User: The target is the lysozyme inhibitor LprI N-terminal domain-containing protein from Pantoea cypripedii: MKKINALFIFLFFYSVLCHSAGTQIEIEQLQEINDRSFEKMEAARKEVNKSIENQIKNTPERKKSILDLKKSWESTIQKKCTVEIYESLNTDAEIATRNRCLSLEYLKEKIFFDNVYP

The starting design is a 66-residue minibinder: MSEEARRIASELSELAREVFENPDDDAKKVLDEIEDRAKAIQNAYPDVNPSVLLQSVKQARRMIFN

Structure prediction before any mutation:
Amino acid sequence: MKKINALFIFLFFYSVLCHSAGTQIEIEQLQEINDRSFEKMEAARKEVNKSIENQIKNTPERKKSILDLKKSWESTIQKKCTVEIYESLNTDAEIATRNRCLSLEYLKEKIFFDNVYP
Amino acid sequence: MSEEARRIASELSELAREVFENPDDDAKKVLDEIEDRAKAIQNAYPDVNPSVLLQSVKQARRMIFN
């Protein structure tokens, strides 16, 4: 009994120490997750900008309409993603969850501009 | 004290979201104010960790001004 109790006490202390080290690692992992999700979202946003630039180059007479749509579309997806990620707001998951939502919305926007007016 | 600092950090996070959703001519000024207040919280109340708020401000600047 005392030998078993000492083993459980040792395992408890070891678990606490691992949890504290895991907490430091968790903070760094969260920052990396957030930064990685942001870079993926930025890459998707840059692809939209490239698609829009090609459309303006090919149909310069439609530049104003294209840019007006871009502005409205991108304002809408910001608001849409805030609604969609409601459960993640004010949590550690908010940044990455928003960035994943935006990445998918930018992909849809890119597909539209790639295929409008051949 | 630290409850009030947490409440202020939460309010700053909500304000950053509003800037991010509807950027206007004042967006830079508001993000600068949020960053200054978050750093003041970090210095005065180390138990209130505003690192996620500061990361949000950094990302919002890149979205709006890049």

How does it sit?

Expert: It rests its first and third helices against a largely helical site. In helix 1, binder Arg17 forms a salt bridge with target Glu94, and Glu21 hydrogen-bonds to target Thr82. In helix 3, Gln55 hydrogen-bonds to the target's Gln31 backbone, Asn34 and Asp35, while Gln59, Arg62 and Met63 gather around target Phe38. Every structure and outcome here is computed, with no binding measurements behind it.

User: What does V52F+Q55K do?

Expert: It is a predicted loss, with no reliable pose. Binder Val52 and Gln55 both lie against target Ile95 in the parent sequence. Phenylalanine may crowd that spot, and lysine cannot accept hydrogen bonds as glutamine does, but their effects cannot be separated.

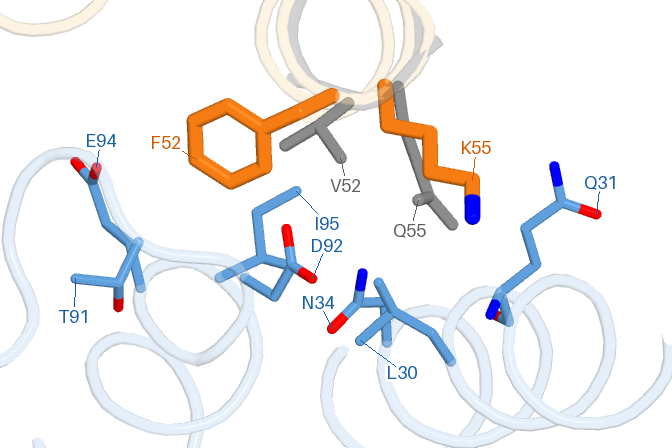
V52F+Q55K overlaid on the parent pose near target Asn34 and Ile95, with old side chains gray, new ones orange and target residues blue. The close-ups each come from a single predicted structure, whose polar contacts are dashed; a bond that most other predictions lack is treated as absent in the text.

User: And R17E+R62E?

Expert: The pair is predicted to be deleterious, and the binder's placement becomes uncertain. The arginines form salt bridges with target Glu94 and Glu39 respectively, so reversing their charges plausibly turns attraction into repulsion.

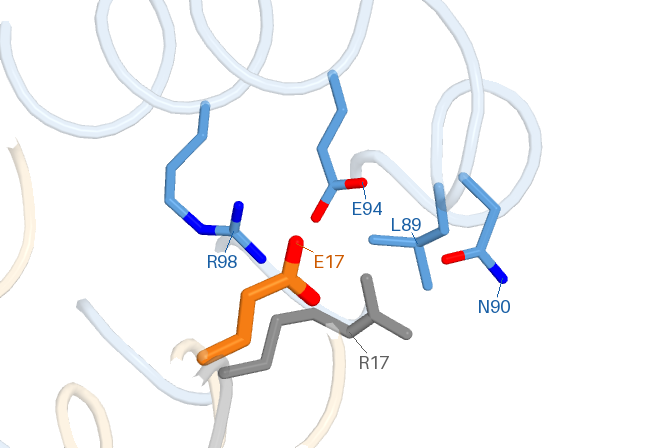
R17E overlaid on the parent pose beside target Glu94 and Arg98.

User: How about Q55E+S56A?

Expert: This candidate is a predicted loss and has no dependable pose. Binder Ser56 only grazes target Ile95. Glutamate at 55 would give up the amide's hydrogen-bond donor and bring negative charge toward target Asp35, a possible cause that the pair does not isolate.

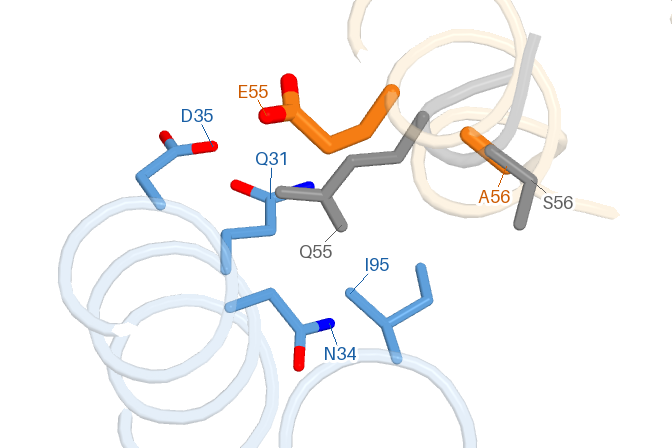
Q55E+S56A overlaid on the parent pose near target Asp35 and Ile95.

User: What about Q59I alone?

Expert: It is predicted to be deleterious, leaving the docking unresolved. Binder Gln59 lies against target Phe38. Although isoleucine is more hydrophobic, its branched shape may fit poorly, and it offers nothing to nearby polar groups.

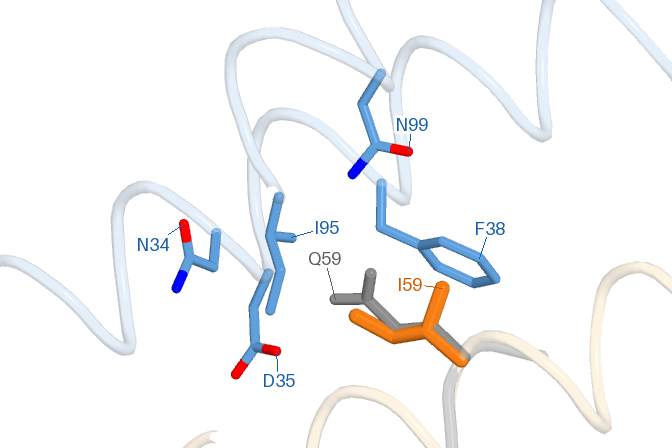
Q59I overlaid on the parent pose near target Phe38 and Asn99.

User: How does S51D+N66H fare?

Expert: The result is a predicted loss, without a trustworthy pose. Binder Ser51 and Asn66 only brush target Gln31 and Arg45 respectively, so the contacts do not explain it.

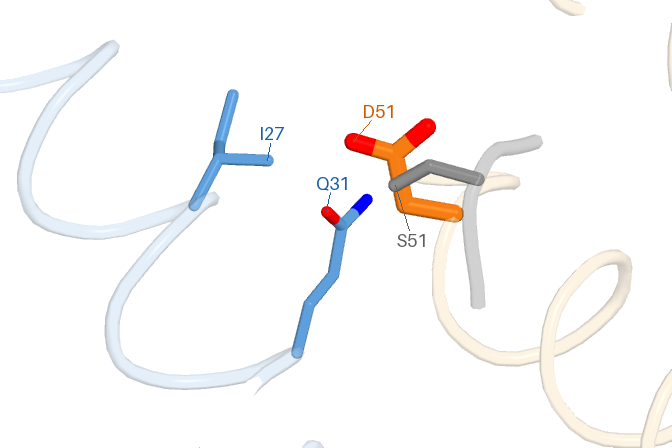
S51D beside target Ile27 and Gln31.

User: And E21R?

Expert: That mutation is predicted to be deleterious, and no clear binding mode emerges. Binder Glu21 hydrogen-bonds to target Thr82. Arginine probably cannot reproduce that bond and would bring positive charge near target Lys79.

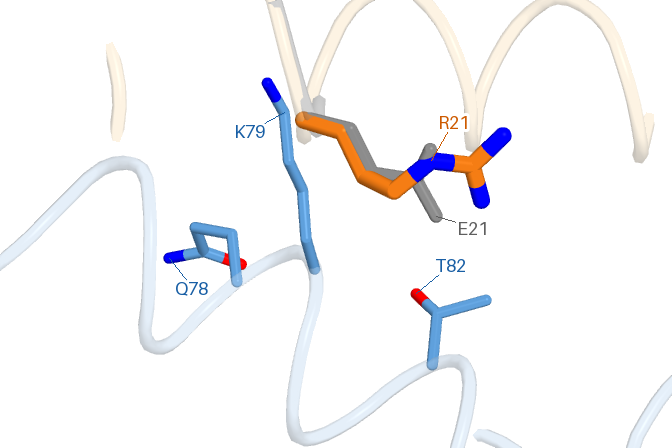
E21R overlaid on the parent pose near target Lys79 and Thr82.

User: What happens with Q55Y+Q59S?

Expert: It gives a predicted loss with an uncertain pose. Tyrosine may disrupt binder Gln55's hydrogen bonds, and serine may be too short to reach target Phe38. None of the candidates so far is carried forward.

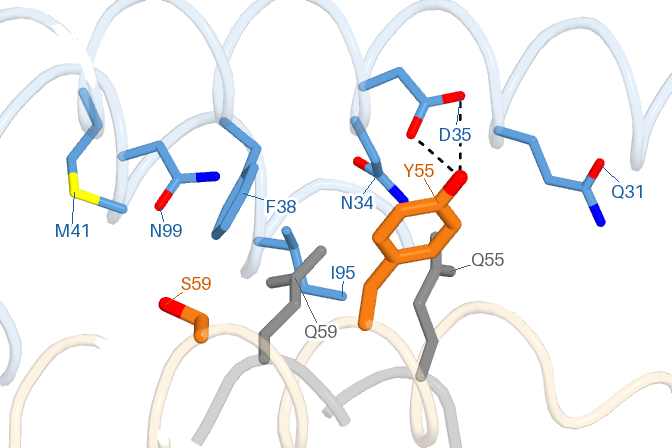
Q55Y+Q59S near target Asn34, Asp35 and Phe38.

User: What does F20L do?

Expert: It brings a large predicted gain and joins the parent sequence. In helix 1, phenylalanine makes only glancing contact with target Gln78, whereas leucine nestles against it. Binder Asn22 also gains a hydrogen bond to target Ser75, suggesting that the smaller side chain lets this end of the helix settle better.

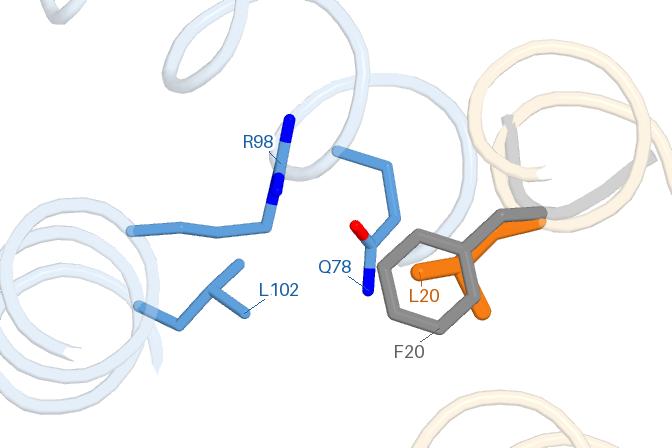
F20L near target Gln78, Arg98 and Leu102.

User: And L20Y at the same position?

Expert: It is predicted to be strongly deleterious, so leucine stays. Tyrosine keeps the contact with target Gln78 and adds packing and a hydrogen bond with target Arg98, while binder Val52 picks up target Asp92. However, binder Arg17 no longer rests on Arg98, and Gln55 loses its bond to target Asn34. The ring seems to shift the interface, so extra local contacts need not help.

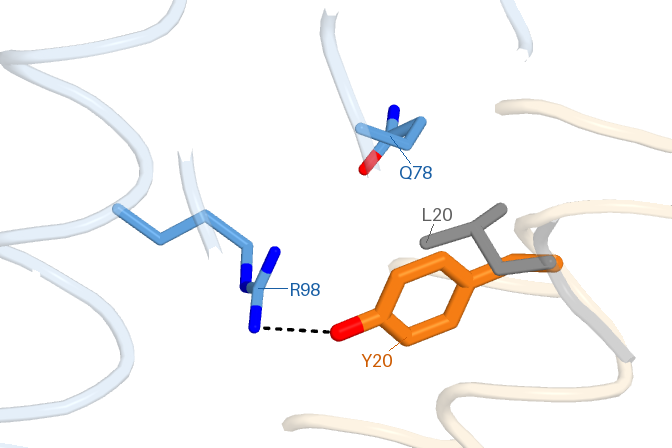
L20Y near target Gln78 and Arg98, with the parent binder overlaid on the new pose.

User: How about R62I?

Expert: It is predicted to be neutral, and the parent sequence keeps arginine. Isoleucine still lies against target Phe38 but gives up the salt bridge with target Glu39. That bridge appears dispensable, at least when a hydrophobic side chain covers the ring.

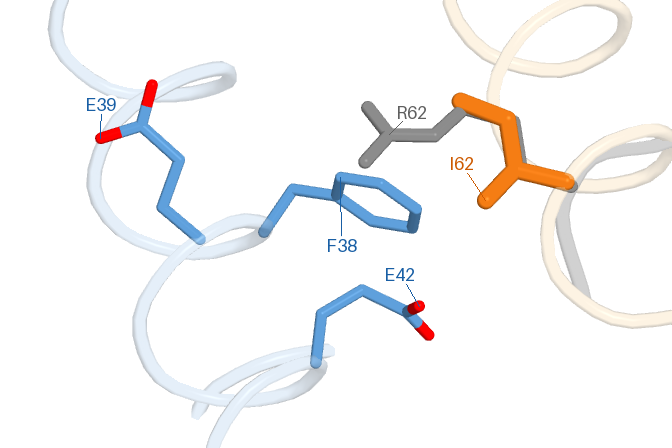
R62I near target Phe38 and Glu39.

User: What about S56M?

Expert: A large predicted gain follows, and methionine is kept. In this parent sequence, binder Ser56 contacts target Ile95, and methionine extends the packing to target Glu94. Its long, flexible side chain probably covers surface that serine leaves exposed.

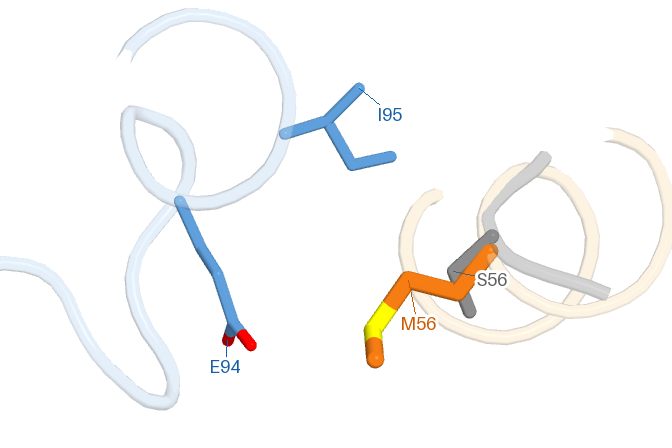
S56M beside target Glu94 and Ile95.

User: And M56A?

Expert: That is a predicted loss, so methionine remains. Alanine still touches target Ile95 but falls short of Glu94, which supports the idea that reach matters here.

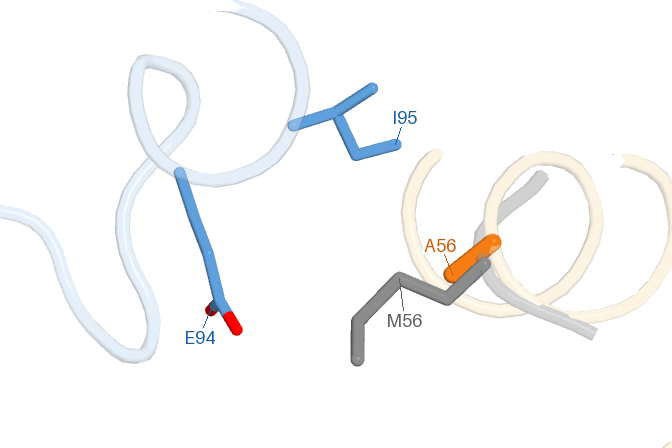
M56A beside target Glu94 and Ile95.

User: What does M63E do?

Expert: It is predicted to be strongly deleterious, with no credible pose, and is dropped. Near the end of helix 3, binder Met63 sits against target Phe38 and Met41, with a backbone hydrogen bond to target Arg45. Burying a carboxylate on that hydrophobic patch would probably be costly.

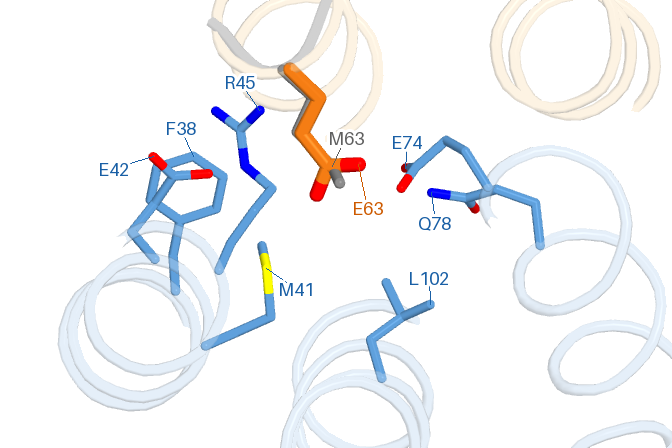
M63E overlaid on the parent pose near target Phe38, Met41 and Arg45.

User: How does S10N+V52N fare?

Expert: The pair is predicted to be beneficial, and both mutations are carried forward. Binder position 10 trades a hydrogen bond to target Asn90 for packing against it. Position 52 trades packing on target Ile95 for a hydrogen bond to target Asp92. Amides plausibly suit this polar loop, though neither mutation can be credited alone.

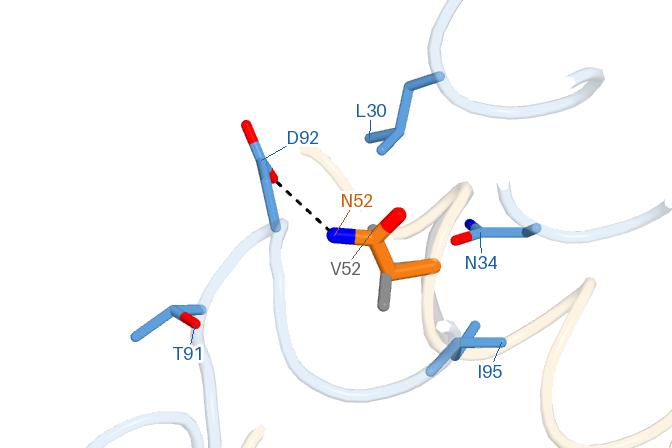
V52N near target Asp92 and Ile95.

User: And A9V+L15Q+Q42A?

Expert: Together they give a predicted gain and enter the parent sequence. Binder positions 9 and 15 in helix 1 and 42 in helix 2 make no lasting target contact before or after, so the interface does not explain the result. An effect on the binder's own fold is possible.

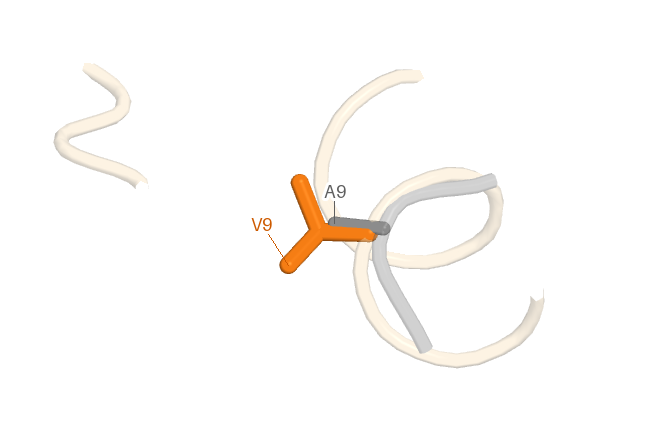
A9V, with no target residue close enough to be drawn.

User: What about L20A+E21D+M56L?

Expert: It is a large predicted loss and is not kept. Alanine at 20 loses hold of target Gln78. Aspartate at 21 keeps contact with target Lys79 but loses glutamate's contacts with Ser75, Gln78 and Thr82. Leucine at 56 still reaches target Glu94 and also touches Ile95. Elsewhere, binder Asn22 lets go of target Ser75, and Gln55 of target Gln31. Shortening the helix 1 side chains is a plausible cause, but it is not isolated.

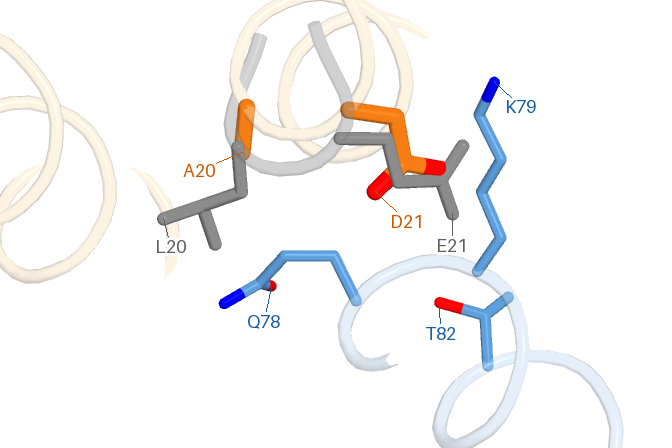
L20A+E21D near target Gln78, Lys79 and Thr82.

User: Which design is best overall?

Expert: The one carrying A9V+S10N+L15Q+F20L+Q42A+V52N+S56M, a large predicted gain over the start, with a confidently modelled interface.

Its sequence is: MSEEARRIVNELSEQAREVLENPDDDAKKVLDEIEDRAKAIANAYPDVNPSNLLQMVKQARRMIFN

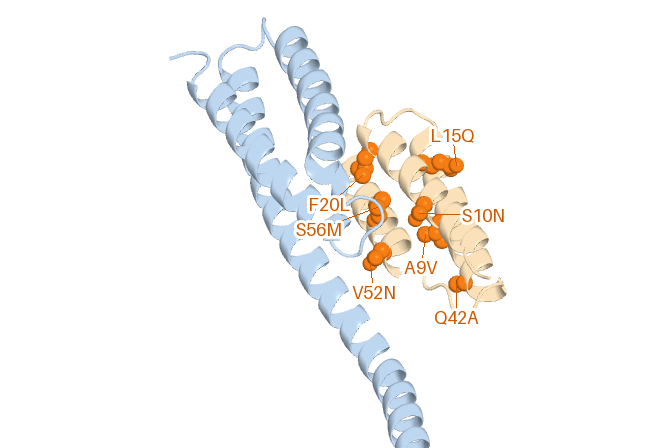
The final complex, with the target pale blue, the binder pale orange and the side chains that differ from the start as orange spheres.

User: What does this target want from a binder?

Expert: The predictions favor well-fitted nonpolar side chains surrounded by polar contacts. The clearest cases are leucine at binder position 20 against target Gln78, a long side chain such as methionine at 56 reaching target Glu94, and Met63 on target Phe38 and Met41. Position 62 takes either arginine or isoleucine against Phe38.

Among polar residues, they favor Glu21 for target Thr82, and Gln59, which in the final model lies on Phe38 and hydrogen-bonds to the target's Asn34 backbone and Asn99. Arg17 beside target Glu94, Gln55 beside target Asn34 and Asp35, and asparagines at 10 and 52 facing the target loop also look worth keeping, though these positions change only in combinations.

The predictions disfavor aromatic rings at 20, arginine at 21, serine or alanine at 56, isoleucine at 59 and glutamate at 63.